The starting design is a 64-residue helical minibinder directed at a thioredoxin domain-containing protein from Nitrosomonadales. All structures and changes in binding described here come from computation, and none has been checked by experiment.

Target sequence: MFKNIFFIIFSLLSLSCSKNAEFQFNGSDISQANLNPSFELLSHTGEIRKNTDFRGSVVAIFFGFTHCPDICPTTMQELKYIRESLGKQGDDLQVLFITLDPERDGQSLLSSYVPSFDKSFIGLTGSQEDIDSVASQYKIFHMKVGDGDSYTIDHSSGIYLIDKVGKIRVRHPYGSEVENIIKDIQYLTSI

Starting binder sequence: RKISLKDILEGLKDNPEDLEKFKAYLKQIDASPDEDDPVDVIGFSLQHLSPKAYKVYEELKEQQ

This is the structural model for those sequences.
Amino acid sequence: MFKNIFFIIFSLLSLSCSKNAEFQFNGSDISQANLNPSFELLSHTGEIRKNTDFRGSVVAIFFGFTHCPDICPTTMQELKYIRESLGKQGDDLQVLFITLDPERDGQSLLSSYVPSFDKSFIGLTGSQEDIDSVASQYKIFHMKVGDGDSYTIDHSSGIYLIDKVGKIRVRHPYGSEVENIIKDIQYLTSI
Amino acid sequence: RKISLKDILEGLKDNPEDLEKFKAYLKQIDASPDEDDPVDVIGFSLQHLSPKAYKVYEELKEQQ
Repeated sequence: MFKNIFFIIFSLLSLSCSKNAEFQFNGSDISQANLNPSFELLSHTGEIRKNTDFRGSVVAIFFGFTHCPDICPTTMQELKYIRESLGKQGDDLQVLFITLDPERDGQSLLSSYVPSFDKSFIGLTGSQEDIDSVASQYKIFHMKVGDGDSYTIDHSSGIYLIDKVGKIRVRHPYGSEVENIIKDIQYLTSI
Repeated sequence: RKISLKDILEGLKDNPEDLEKFKAYLKQIDASPDEDDPVDVIGFSLQHLSPKAYKVYEELKEQQ
């Protein structure tokens, strides 16, 4: 009689432990892709910043450019809303805007563009070679279309989420529901 | 479930413009056809690169 009760109680405890072990990201979980990007880029404030400078924060990276007419300003406004919606957890979130268009997006232009969305955001630029390197490490597609001063850039859009130890965890494509991005960031801030 | 980049190239054989875009992308990210797609990383970029390439990718995912 006691053996059967003990077996049932033990089984229930095992099931409870199993349930509490897993969180599933709402975005694409890319943790197992083993991407370990490294960069050293010029910030909109004139400082050289490395990927390692952001350890201890959850990082949201968006690759865009200032001449992008719709997707980039929309994504930046969404990132502002996300940070505000996090309340105090938003202090643990660092947003990085990395330009794909360093030829036009120098420090001066980024210093006007990036803070207009949120003063805590950091804009990053550099040489074309350095930008191509970081984009390649993130598997970002980017290609100039057109000639002269009116060219655009076809590129991968969306947001990468990096955990507090610098590991890339999640990708959210453009048009992802903002609440799903918030839930993933909340999880990352809690671990 | 990893998808071979070579399988995407094969799926694009009859679409030369999209094939050339995908080849250019592989060169840009320093990848070879013999590599596998890291989990859902390449799919993100295919959505913007080529609707046909993305369709091939999605069909290969469903076969897994």

The binder meets the target with its second and third helices. From helix 2, Y25 hydrogen-bonds to the backbone of target K139 and lies against target F141, Q28 hydrogen-bonds with target S136 and H142, and I29 leans on target K139. From helix 3, V41 touches target I30 and K139, F44 covers target R171 and P173, and S45 hydrogen-bonds to target K139 and S156. Further along, H48 rests against target H155 and S156, and L49 against target F141.

## Positions 28 and 38

Q: What happens with Q28L/P38G, one replacement in each of these helices?

A: The mutant is predicted to bind more weakly, so the starting design stays. It cannot be placed on the target with confidence, which leaves its contacts unknown. Leucine cannot make the side-chain hydrogen bond that Q28 offers the backbone of target H142, and glycine may loosen helix 3 where P38 grazes target A33. Either could be responsible.

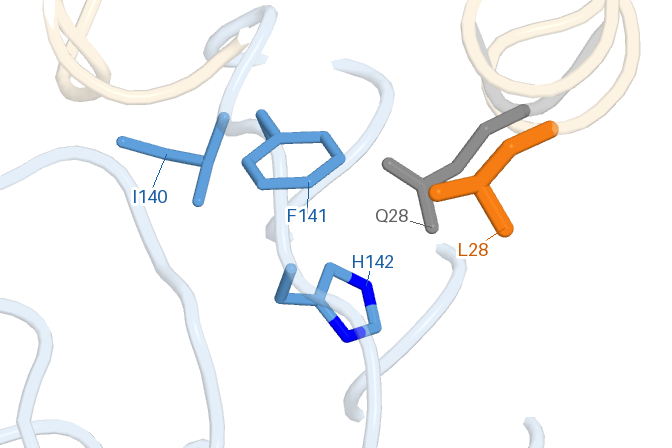
Q28L, laid onto the earlier design's pose near target I140, F141 and H142, with the old side chain gray, the new one orange and target residues blue. The close-ups each come from a single predicted structure, whose polar contacts are dashed; the text follows the consensus of the predictions, so the two can differ.

## Positions 41 and 48

Q: How does V41I/H48D, both in helix 3, compare with the start?

A: It ranks higher and becomes the best design so far. The longer I41 keeps valine's contacts with target I30 and K139 and also reaches target L35. Where histidine only rested against the surface, D48 forms a salt bridge with target R171, hydrogen-bonds to both the backbone and side chain of target S157, and touches target F141 and S156. A carboxylate seems well suited to this cluster of hydrogen-bond donors, although the two replacements share the credit.

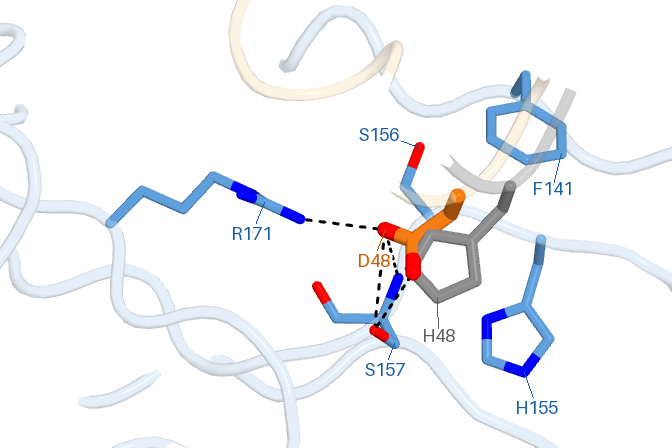
H48D among target F141, H155, S156, S157 and R171.

## Positions 52 and 55

Q: What comes of K52Y/K55E, in the binder's fourth helix?

A: The result is a predicted gain, and both replacements are carried forward. Neither position holds a lasting contact with the target, before or after. Elsewhere, binder V39 picks up target I30 and Q32, while binder P38 lets go of target A33 and K139. The contacts do not explain the gain, which may be an indirect effect of the binder's charge or fold.

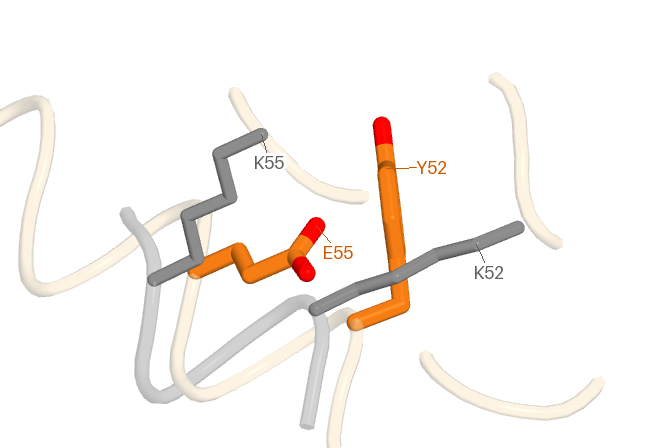
K52Y and K55E, with no target residue near enough to be drawn.

## Positions 29 and 39

Q: How does the complex respond to I29Q in helix 2 with V39W in helix 3?

A: The pair is predicted to destabilize it greatly and is dropped. Q29 still touches target K139, as isoleucine did. W39 keeps valine's contacts with target Q32 and A33 but loses target I30. Binder Q28 also gives up its hydrogen bond to target S136, and binder S45 its bond to target S156. The bulky indole may shift the binder, or glutamine may be a poor substitute for a nonpolar side chain.

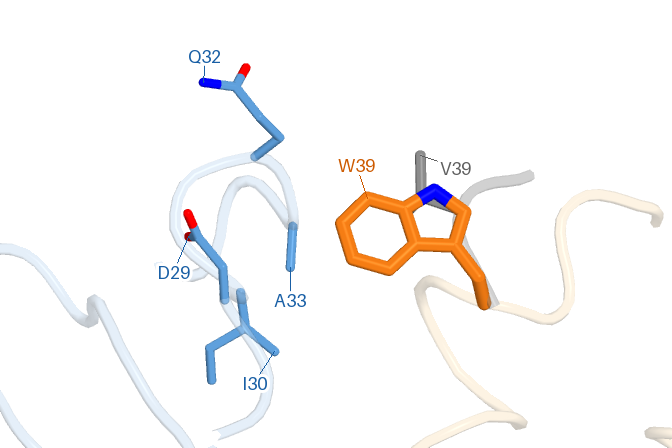
V39W beside target D29, I30, Q32 and A33, with the old binder laid onto the new pose.

## Position 44

Q: What does F44L do on its own, midway along helix 3?

A: This mutant is predicted to bind more tightly and is now the best design so far. Leucine lies against target S28 and R171 just as phenylalanine did, though a backbone hydrogen bond to that arginine is not seen in this model. Binder P38 regains target A33 and K139, and binder I29 takes over from Q28 in bonding to target S136. The ring is evidently dispensable, and the smaller side chain may let the helix settle better.

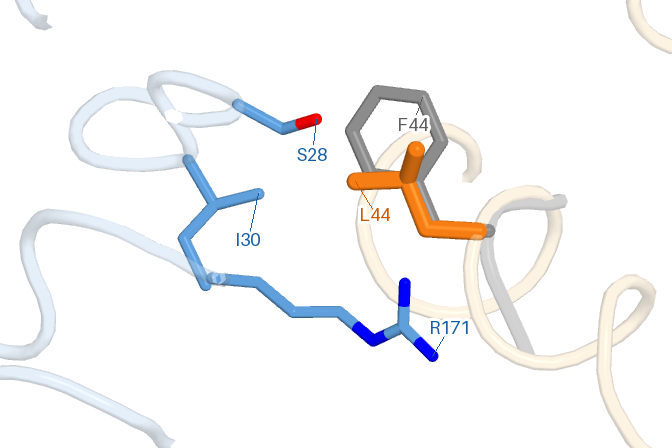
F44L next to target S28, I30 and R171.

## Position 25

Q: What follows when Y25K puts a lysine into helix 2?

A: A large predicted loss follows, and the tyrosine stays. Y25 lies against target F141 while hydrogen-bonding to the backbone of target K139. The mutant has no reliable placement, so its contacts cannot be read. A flexible, charged chain probably cannot replace a ring that both covers a nonpolar surface and holds a hydroxyl in position.

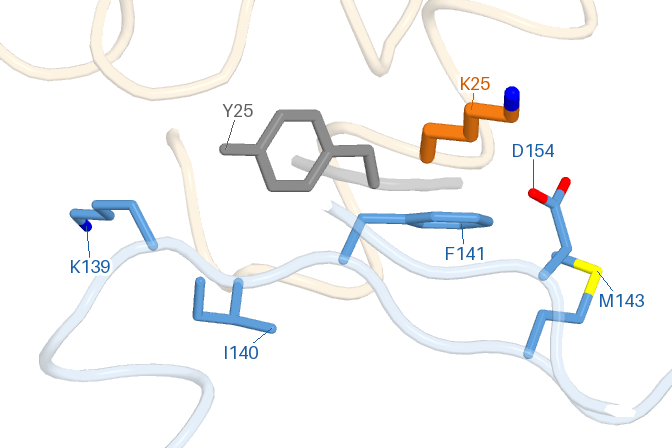
Y25K near target K139, I140, F141, M143 and D154.

## Positions 30 and 37

Q: How does D30P/D37R fare, in the loop between helices 2 and 3?

A: It ranks far lower than the best design so far and is set aside. Binder D30 only brushes target S136, and binder D37 only brushes target K139. How the mutant sits is uncertain. Proline could distort the loop, and arginine brings positive charge near a target lysine, but the two effects cannot be separated.

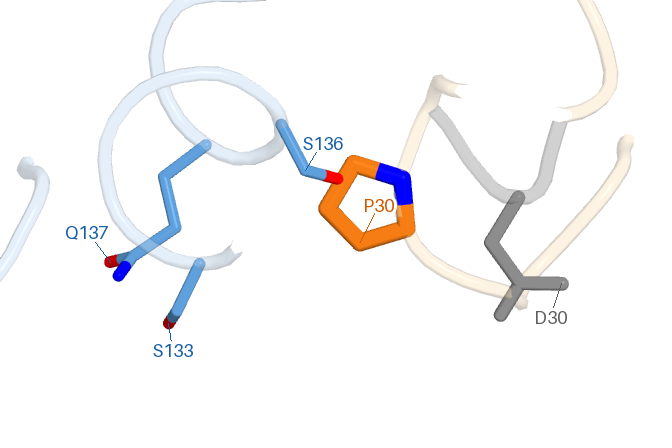
D30P, laid onto the earlier design's pose, near target S133, S136 and Q137.

## Positions 42 and 47

Q: What is the effect of two valines in helix 3, I42V/Q47V?

A: Binding is predicted to be weaker, and neither is kept. I42 touches target K139, while Q47 hydrogen-bonds to target R171 and lies against target P173. Neither valine stays in touch with the target. Valine is probably too short at both sites, and its side chain cannot replace glutamine's hydrogen bond.

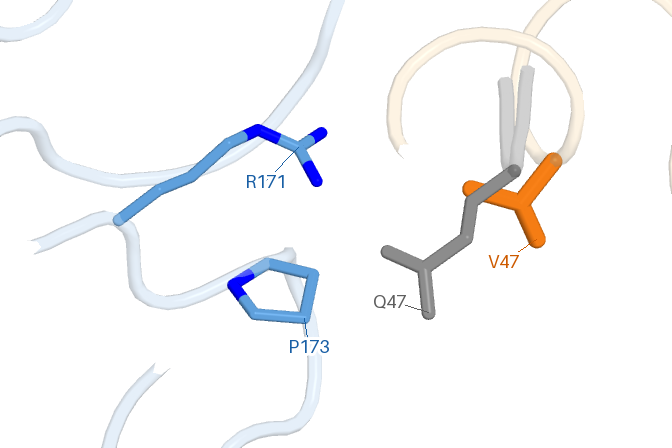
Q47V beside target R171 and P173.

## Position 41

Q: What happens when I41F enlarges this helix 3 side chain again?

A: The replacement is predicted to destabilize the complex severely, so isoleucine remains. Phenylalanine touches the same target residues: I30, L35, K139 and Y160. Elsewhere, however, binder I29 loses target S136 and binder P38 loses target A33, while other contacts form. The likely reading is that this nonpolar patch has room for valine or isoleucine, whereas a rigid ring forces the binder to shift.

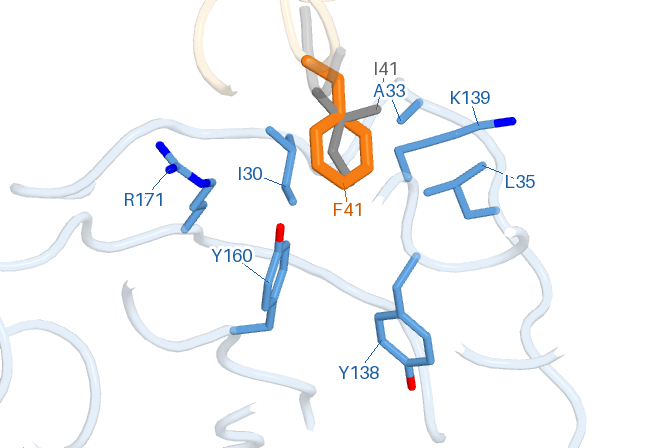
I41F among target I30, A33, L35, Y138, K139, Y160 and R171.

## Position 38

Q: Where does P38L, at the start of helix 3, leave the design?

A: It brings a predicted gain and gives a new best design so far. Leucine keeps proline's contacts with target A33 and K139 and extends to target L35. Binder D40 gains a hydrogen bond to target Q32, though binder I42 slips off target K139. The longer side chain plausibly covers more of the nonpolar patch that binder I41 also uses.

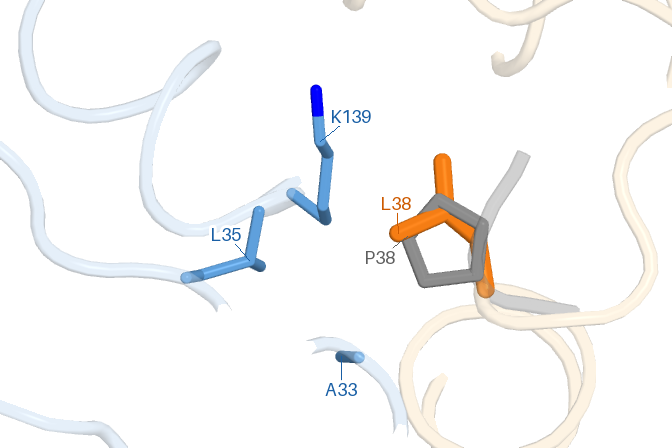
P38L against target A33, L35 and K139.

## Positions 29 and 40

Q: What do lysines in helices 2 and 3, I29K/D40K, do to the complex?

A: The mutant is predicted to bind far more weakly and is not retained. I29 rests against target S136 and K139, with a backbone hydrogen bond to the serine, and D40 hydrogen-bonds to target Q32. No trustworthy arrangement emerges for the mutant. Repulsion between binder K29 and target K139 is one possible cause, and removal of the aspartate's hydrogen bond is another.

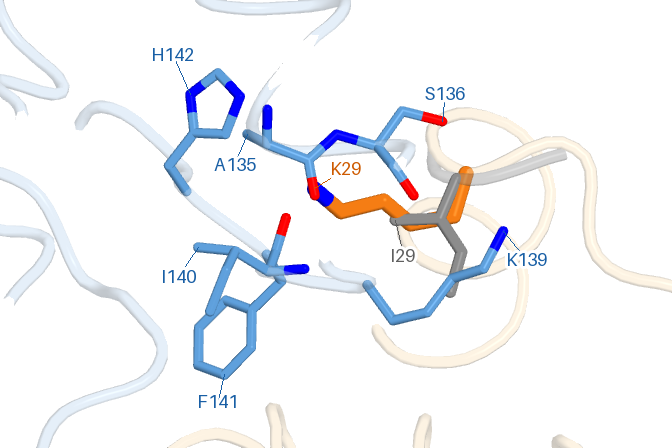
I29K, laid onto the earlier design's pose, near target A135, S136, K139, I140, F141 and H142.

## Positions 25 and 37

Q: How does Y25A in helix 2 combine with D37N in the loop?

A: The combination ranks lower, leaving the best design so far unchanged. A25 still touches target F141 but lacks tyrosine's hydrogen bond to the backbone of target K139. N37 keeps the backbone-to-backbone bond that D37 now makes with target A33 and adds further contact there. Binder L38 loses target L35, and binder D40 loses target Q32. Given the Y25K result, the missing tyrosine is the likelier cause, though it is not isolated here.

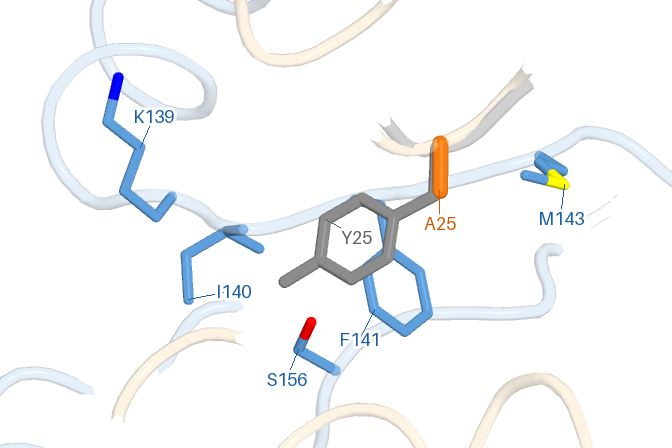
Y25A near target K139, I140, F141, M143 and S156.

## Positions 29 and 48

Q: What about phenylalanines in helices 2 and 3, I29F/D48F?

A: The predicted loss is large, and both are discarded. The model cannot settle on a position for this mutant. Phenylalanine at 48 can make neither the salt bridge to target R171 nor the side-chain hydrogen bonds to target S157. At 29, a ring may crowd target S136 and K139, so the blame cannot be assigned to one site.

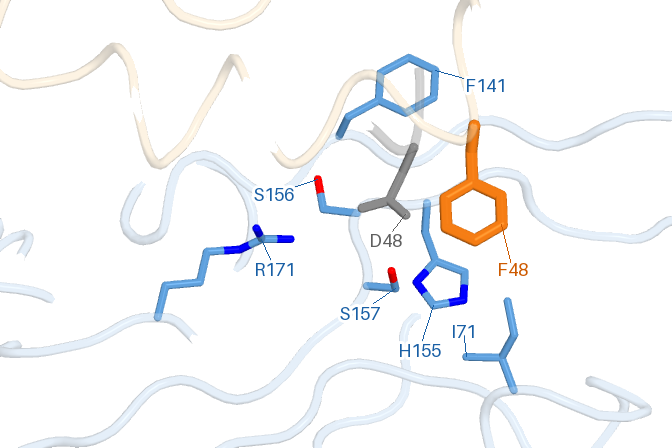
D48F among target I71, F141, H155, S156, S157 and R171.

## Positions 37 and 49

Q: How does D37W in the loop fare alongside L49F in helix 3?

A: This mutant ranks much lower and goes no further. W37 leans on target K139, and the backbone bond from D37 to target A33 disappears. L49 touches both target F141 and M143, whereas F49 keeps only the former. Binder K21 gains a salt bridge with target D154, but binder I29 loses target S136 and binder L38 loses target L35.

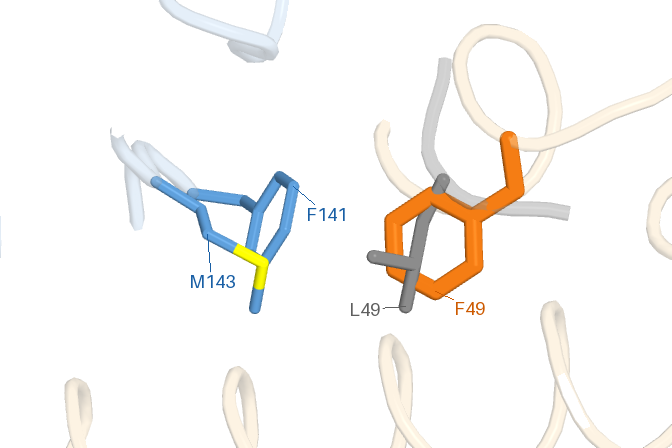
L49F, from the double mutant, beside target F141 and M143.

## Position 49

Q: And what does L49F do alone?

A: Predicted binding is about the same, and the leucine is retained. F49 again touches target F141 without target M143, and binder K21 again pairs with target D154, now also reaching target M143. Since the ring is tolerated alone, the previous loss points to D37W, by itself or in combination, perhaps because tryptophan pulls the loop away from target A33.

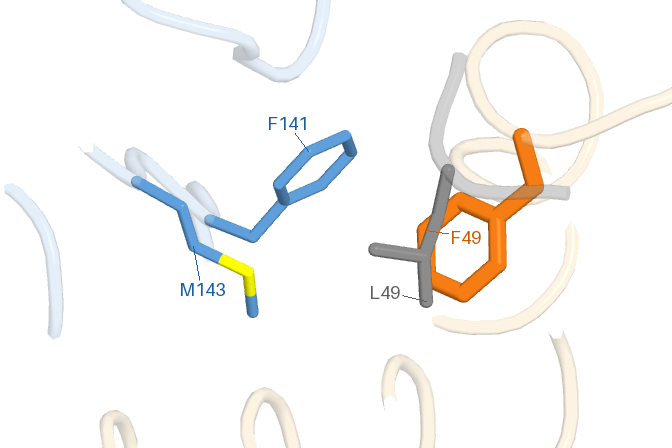
L49F, as a single replacement, beside target F141 and M143.

## Position 48

Q: What changes when D48S places a serine in helix 3?

A: Binding is predicted to be much weaker, so aspartate stays. Serine still touches target F141 and hydrogen-bonds to target S157, and it finds the backbone of target H155. It loses the salt bridge to target R171, the bond to the backbone of target S157 and the contact with target S156. This single replacement suggests that polarity is not enough here and that the carboxylate itself matters.

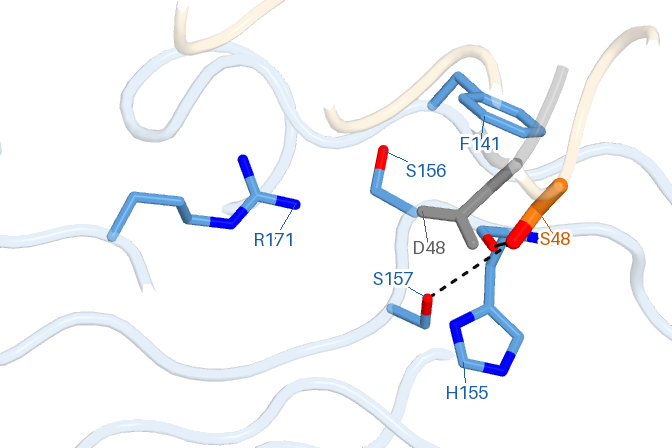
D48S among target F141, H155, S156, S157 and R171.

## The resulting design

The best design overall is the mutant carrying P38L/V41I/F44L/H48D/K52Y/K55E. It ranks far higher than the start, and its interface is modelled with confidence.

Final binder sequence: RKISLKDILEGLKDNPEDLEKFKAYLKQIDASPDEDDLVDIIGLSLQDLSPYAYEVYEELKEQQ

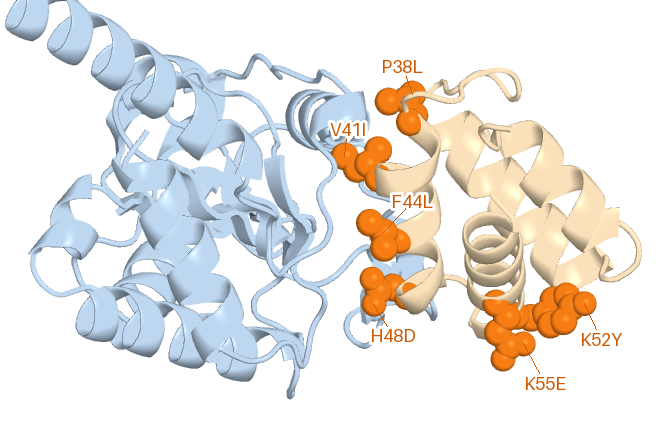
The whole final complex, with the target pale blue, the binder pale orange and side chains that differ from the start as orange spheres.

## What the target wants

The predictions favor an aspartate at binder position 48, paired with target R171 and hydrogen-bonded to target S157, and a tyrosine at 25, spanning target F141 and the backbone of target K139. They also favor medium-sized aliphatic side chains along helix 3: L38 and I41 on the patch around target I30, A33 and L35, and L44 against target S28 and R171. Binder position 49, beside target F141, accepts leucine or phenylalanine.

Around this core, binder Q28, D40, S45 and Q47 supply hydrogen bonds, I29 rests against target S136 and K139, and the backbone of D37 holds target A33. The support for keeping these comes from modelled contacts and paired replacements, so it is less direct. Binder Y52 and E55 are favored together for reasons the contacts do not show.

The clearest things to avoid are phenylalanine at binder position 41, lysine at 25 and serine at 48, with tryptophan at 37 a likely addition. The predictions also counsel caution with positive charge near target K139 and with shortening side chains that reach the target, such as binder Q47.